Picture a tryptophan at the head of a greasy little loop that runs on through proline, glycine, alanine, proline and methionine. It belongs to our target, a CENP-V/GFA domain-containing protein from Microbulbifer, and the sequence we use may be just one domain of it.

Here is the target: MKPLLGGCACGQVRYECTEGPLVQFICHCRDCQHTSGGAFMAFIFVPRDRLTYLSGSLHHYDVRAESGRELRRQFCSACGSPISAYWPGAPMVELLTVASLDDQSIFTPSHELWMSRAEDWHPVHPETIKFSEGPDEELVREPVRAYFAAREK

And here is our starting minibinder, 94 residues long: GILRKYLEERKKEFPNYDFSTNENLADRIEEYFDKRYEELEEAGEEIDDEKYEKRTIFVLEMLMMEIEWDGDDEKYKNWSDEELEEFIEETLNN

Every structure and every verdict on binding here comes from computation, not experiment.

That loop is the target's Trp87 to Met92, and the site also takes in Arg69 and a helix bearing Arg141, Val144, Arg145 and Phe148. The binder meets the loop and helix with its third helix, while its Phe14, Tyr17 and Phe19 gather around the target's Pro88. We compare each design with the reference, meaning the best so far, initially the starting binder.

Once Asn94Ser is introduced, the binder is predicted to be neither tighter nor weaker. At the binder's C-terminus, asparagine makes a backbone hydrogen bond with the target's Lys153, whereas serine only grazes Ala149. That bond seems to count for little, and we keep the reference.

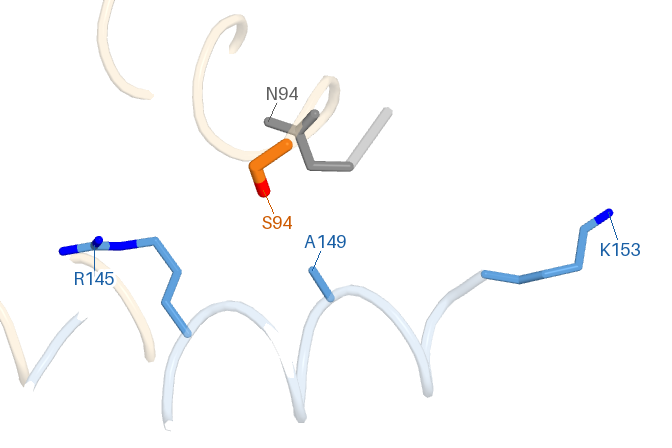
Asn94Ser, with the old side chain in gray, the new one in orange, and the target's Arg145, Ala149 and Lys153 in blue. These views use one predicted model apiece and draw its polar contacts as dashes; the text follows the consensus of the predictions, so the two can differ.

Carrying Phe19Leu/Glu61Ile/Glu68Arg, the modelled complex appears far less stable than the reference. Leu19 loses hold of the target's Pro88, although Ile61 adds Phe148 to its contact with Met92. Arg68 keeps the glutamate's contacts but brings positive charge close to the target's Arg69. Repulsion and lost packing are both plausible causes, and this design cannot separate them.

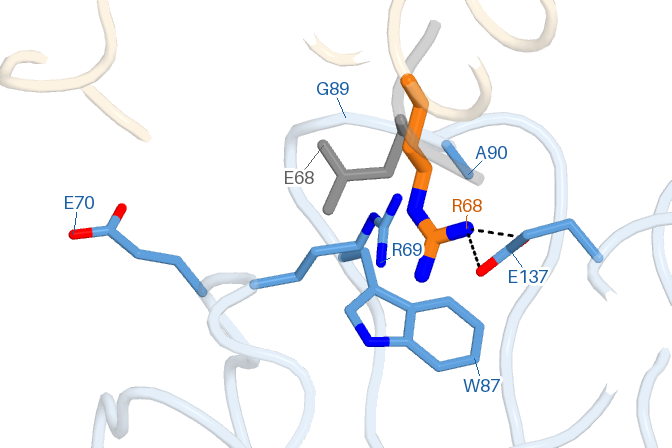
Glu68Arg beside the target's Arg69, Trp87, Gly89 and Ala90.

Here's the takeaway for Asn16Glu: predicted binding holds steady. This loop asparagine only brushes the target's Glu70, and the glutamate finds no lasting partner, so there is presumably little at stake.

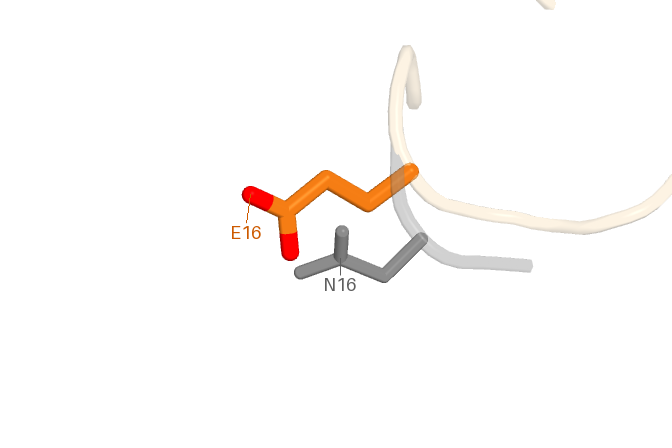
Asn16Glu, with no target residue near enough to draw.

With Asn93Glu in place, predicted affinity stays about the same. The asparagine, in the binder's fifth helix, hardly reaches the target's Lys153. You might expect glutamate to pair with that lysine, but no steady contact forms, and the starting binder remains the reference.

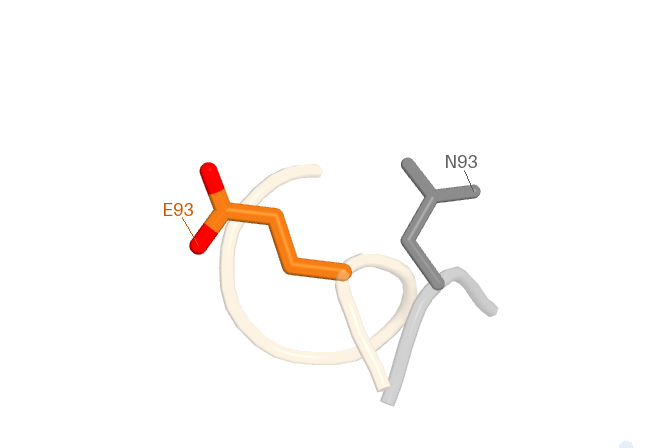
Asn93Glu, with no target residue within drawing range.

With Glu68Trp, the modelled complex appears more stable than the reference. Like the glutamate, this tryptophan in the third helix lies against the target's Arg69, Trp87, Gly89 and Ala90 and makes a backbone hydrogen bond with Arg69. The partners are unchanged, so the likely explanation is that a broad indole ring covers them better than a small acid does. The neighbors adjust too, with the binder's Trp69 leaving the target's Phe45 and reaching Pro135. This becomes our reference.

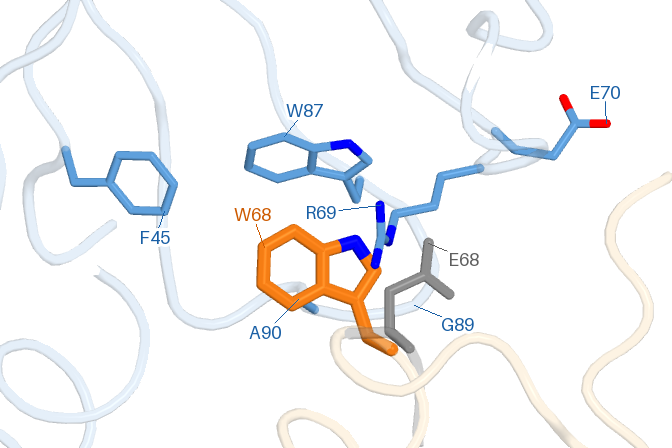
Glu68Trp among the target's Phe45, Arg69, Trp87, Gly89 and Ala90.

For Met65Leu, the takeaway is that predicted binding improves. One turn back along the helix, methionine rests against the target's Met92, Val144 and Arg145. Leucine retains these and adds Arg141, while the binder's Met62 picks up Arg145. Arginine has a hydrocarbon stem beneath its charged tip, and a branched, less flexible side chain may settle more snugly among such stems. We carry Leu65 forward alongside Trp68.

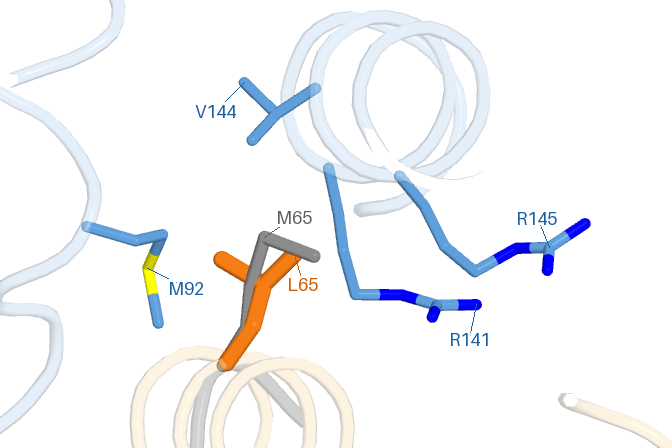
Met65Leu with the target's Met92, Arg141, Val144 and Arg145.

Once Gly44Glu/Trp69Thr/Asn94Tyr is introduced, we have a binder that is predicted to be tighter. Loop position 44 has no steady target contact either way. Thr69 gives up the tryptophan's packing against the target's Pro135, Asp136 and Glu137, but stays on Val140 and Arg141, keeps the backbone hydrogen bond with Arg69, and gains a hydrogen bond to Arg141. Next door, the binder's Trp68 now reaches the target's Phe45.

Tyr94 preserves the backbone bond with Lys153, lies along the target's Glu142, Arg145, Ala146 and Ala149, and hydrogen bonds to Glu142. A ring with a polar tip suits such a mixed surface, but we cannot credit any one mutation. All three enter the reference.

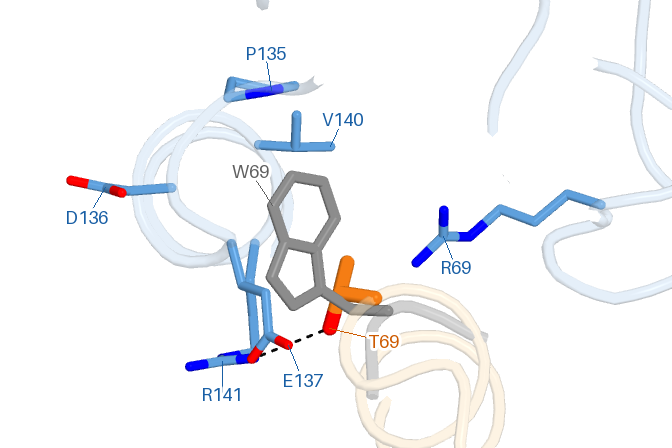
Trp69Thr near the target's Arg69, Pro135, Asp136, Glu137, Val140 and Arg141.

Carrying Arg10Ile/Leu65Phe/Asp70Glu, the complex appears about as stable as the reference in the model. Ile10 removes a positive charge near the target's Arg48 and touches Pro88 as well as Pro91, but the binder's Glu13 loses its salt bridge to Arg48. Phe65 trades the target's Arg145 for Ala90, Val93 and Val140. The binder's residue 70 remains an acid near the target's Glu137. Gains and losses may cancel, and the reference stands.

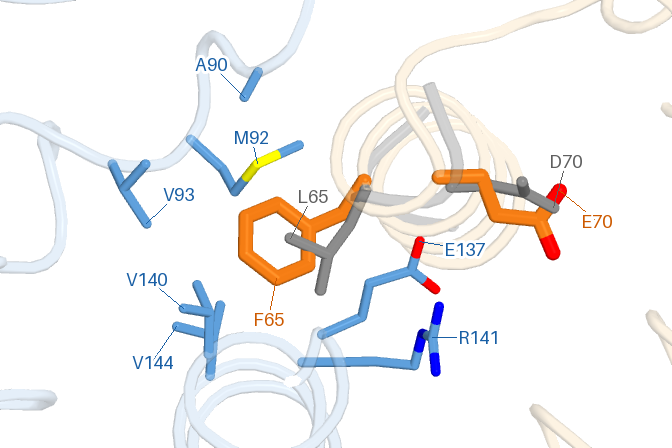
Leu65Phe and Asp70Glu with the target's Ala90, Met92, Val93, Glu137, Val140, Arg141 and Val144.

The message from Phe58Tyr/Trp68Asp/Tyr94Gln is that predicted binding deteriorates. Tyr58 touches the same target residues as the phenylalanine: Phe148, Ala149 and Glu152. Asp68 gains a salt bridge to the target's Arg69 but loses the backbone bond there, along with the packing against Phe45 and Trp87. Gln94 holds only Arg145 and Lys153. The new charge pair apparently cannot pay for the loss of two aromatic rings.

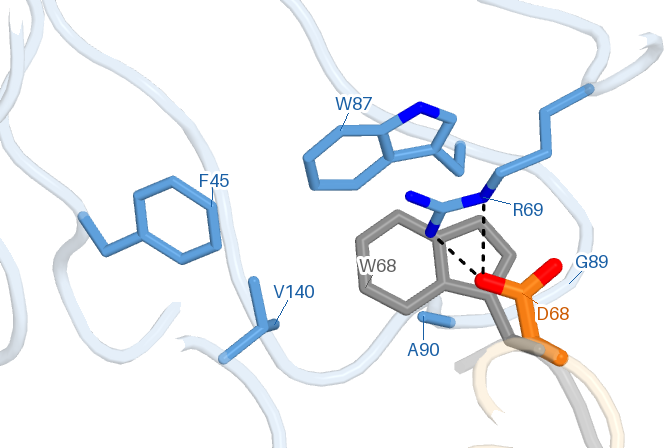
Trp68Asp with the target's Phe45, Arg69, Trp87, Gly89 and Ala90.

Introduce Glu13Val, and the binder is expected to be neither tighter nor weaker. Valine, here in the first helix, gives up the salt bridge to the target's Arg48 while the backbone hydrogen bond with Arg72 survives. That salt bridge looks dispensable, perhaps because water competes for both charges. We stay with Glu13.

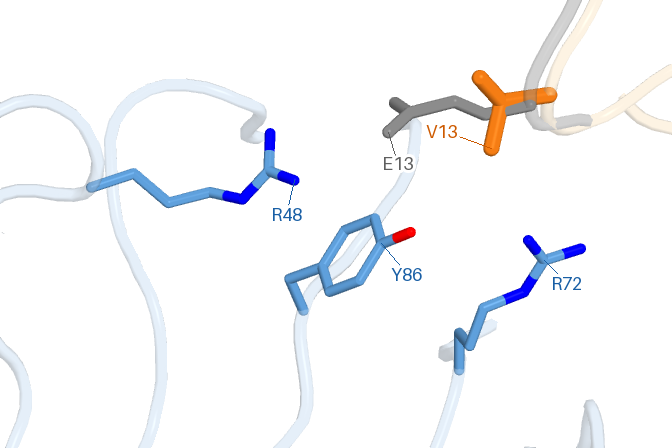
Glu13Val with the target's Arg48, Arg72 and Tyr86.

With Met64Phe, the computed complex looks as stable as the reference. Methionine leans on the target's Pro91, and phenylalanine adds Gly89. The extra contact brings no evident benefit, so Met64 stays.

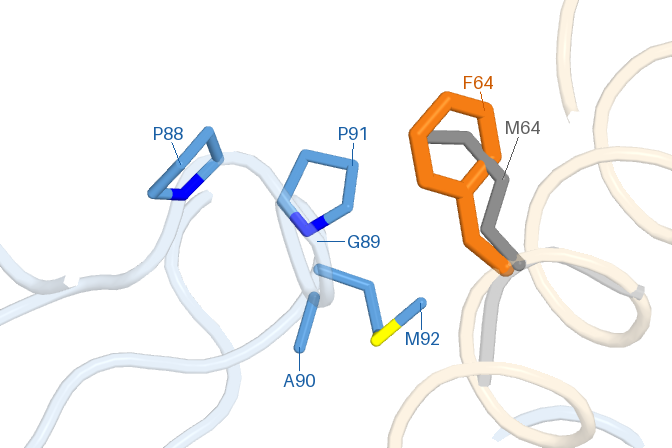
Met64Phe beside the target's loop from Pro88 to Met92.

Here's the takeaway for Trp68Tyr/Thr69Phe/Asp70Lys: predicted binding deteriorates sharply. Tyr68 gains a hydrogen bond to the backbone of the target's Glu70 but lets go of Phe45 and Ala90. Phe69 reaches Ala90, yet loses threonine's packing and hydrogen bond with Arg141. Lys70 now touches the target's Glu137, but also puts a positive charge beside Arg141. With three adjacent residues changed, the cost may well be shared.

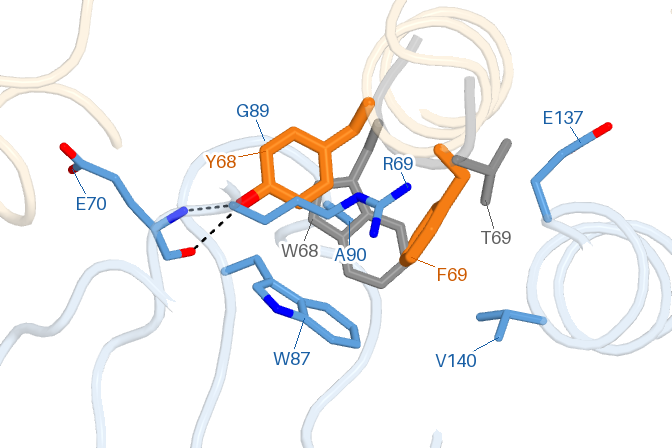
Trp68Tyr and Thr69Phe with the target's Arg69, Glu70, Trp87, Gly89, Ala90 and Val140.

Once Phe58Tyr/Leu65Tyr/Thr91Arg is introduced, the binder is predicted to be weaker. Tyr58 loses the target's Ala149. Tyr65 leaves Arg145 for Ala90 and Val140, hydrogen bonding to the latter's backbone. Arg91, in the fifth helix, reaches the target's Arg145, where threonine had no steady contact. A hydroxyl in a greasy site may be costly, as may two arginines together, but the contacts don't settle it.

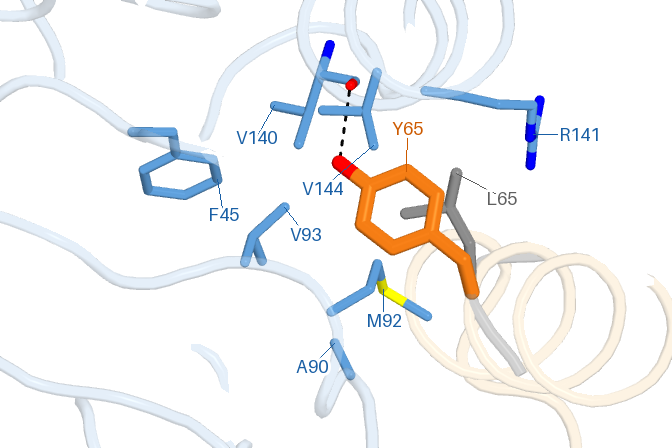
Leu65Tyr among the target's Ala90, Met92, Val140, Arg141 and Val144.

Carrying Arg55Lys, the modelled complex appears no more or less stable than the reference. Both side chains are positive, and both only skim the target's Glu152 from the third helix. We keep the arginine.

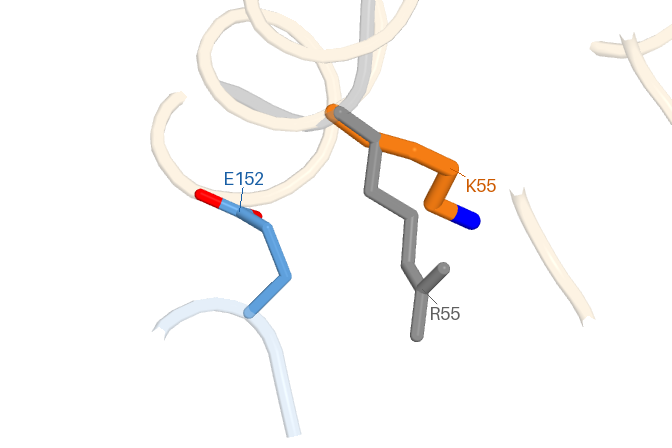
Arg55Lys near the target's Glu152.

And for Phe19Met/Leu65Ala/Tyr94Leu, predicted binding falls steeply. Met19 scarcely reaches the target's Pro88. Ala65 retains only Met92, abandoning Arg141, Val144 and Arg145, and Leu94 keeps none of tyrosine's steady contacts. The binder's Trp68 also loses Phe45, and Thr69 loses its hydrogen bond to Arg141. Thinning the packing in several places probably loosens the whole interface.

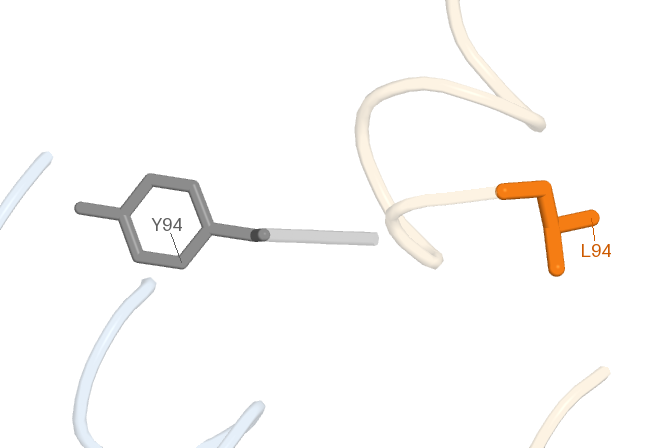
Tyr94Leu, with the old binder laid onto the new pose and no target residue close enough to draw.

So the best design overall carries Gly44Glu/Met65Leu/Glu68Trp/Trp69Thr/Asn94Tyr. It is predicted to bind far better than the starting binder, with a confidently modelled interface.

Here is its sequence: GILRKYLEERKKEFPNYDFSTNENLADRIEEYFDKRYEELEEAEEEIDDEKYEKRTIFVLEMLMLEIWTDGDDEKYKNWSDEELEEFIEETLNY

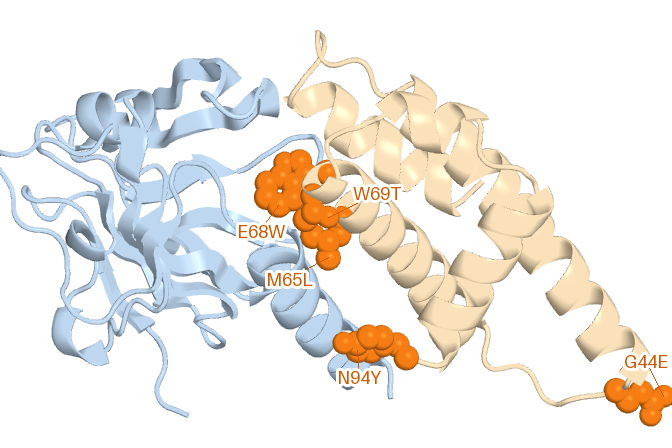
The whole final complex, with the target in pale blue, the binder in pale orange, and side chains that differ from the start as orange spheres.

What does this target want? The predictions favor, most clearly, tryptophan at binder position 68, spread over the target's Phe45, Arg69 and Trp87 loop, and leucine at 65, between Met92 and the target's helix. Each helps as a single mutation. Phenylalanine at 65 seems tolerable, while alanine and tyrosine appear only in designs that fare worse.

With less certainty, since they arrive together, the predictions favor a small hydrogen-bonding residue at 69, facing the target's Arg141, and tyrosine at 94, lying along Glu142 to Ala149. The binder's aromatic cluster around Pro88, its Phe58 and Met62 against Phe148, and its Glu66 salt bridge to Arg141 complete the core of the modelled interface. The substitutions tried at binder positions 13, 16, 55, 64 and 93 make little difference.

As for what to avoid, the evidence comes from combined mutations, but the predictions lean against placing positive charges beside the target's arginines, giving up the ring at binder position 19, or trading broad packing at 68 for a lone salt bridge or hydrogen bond.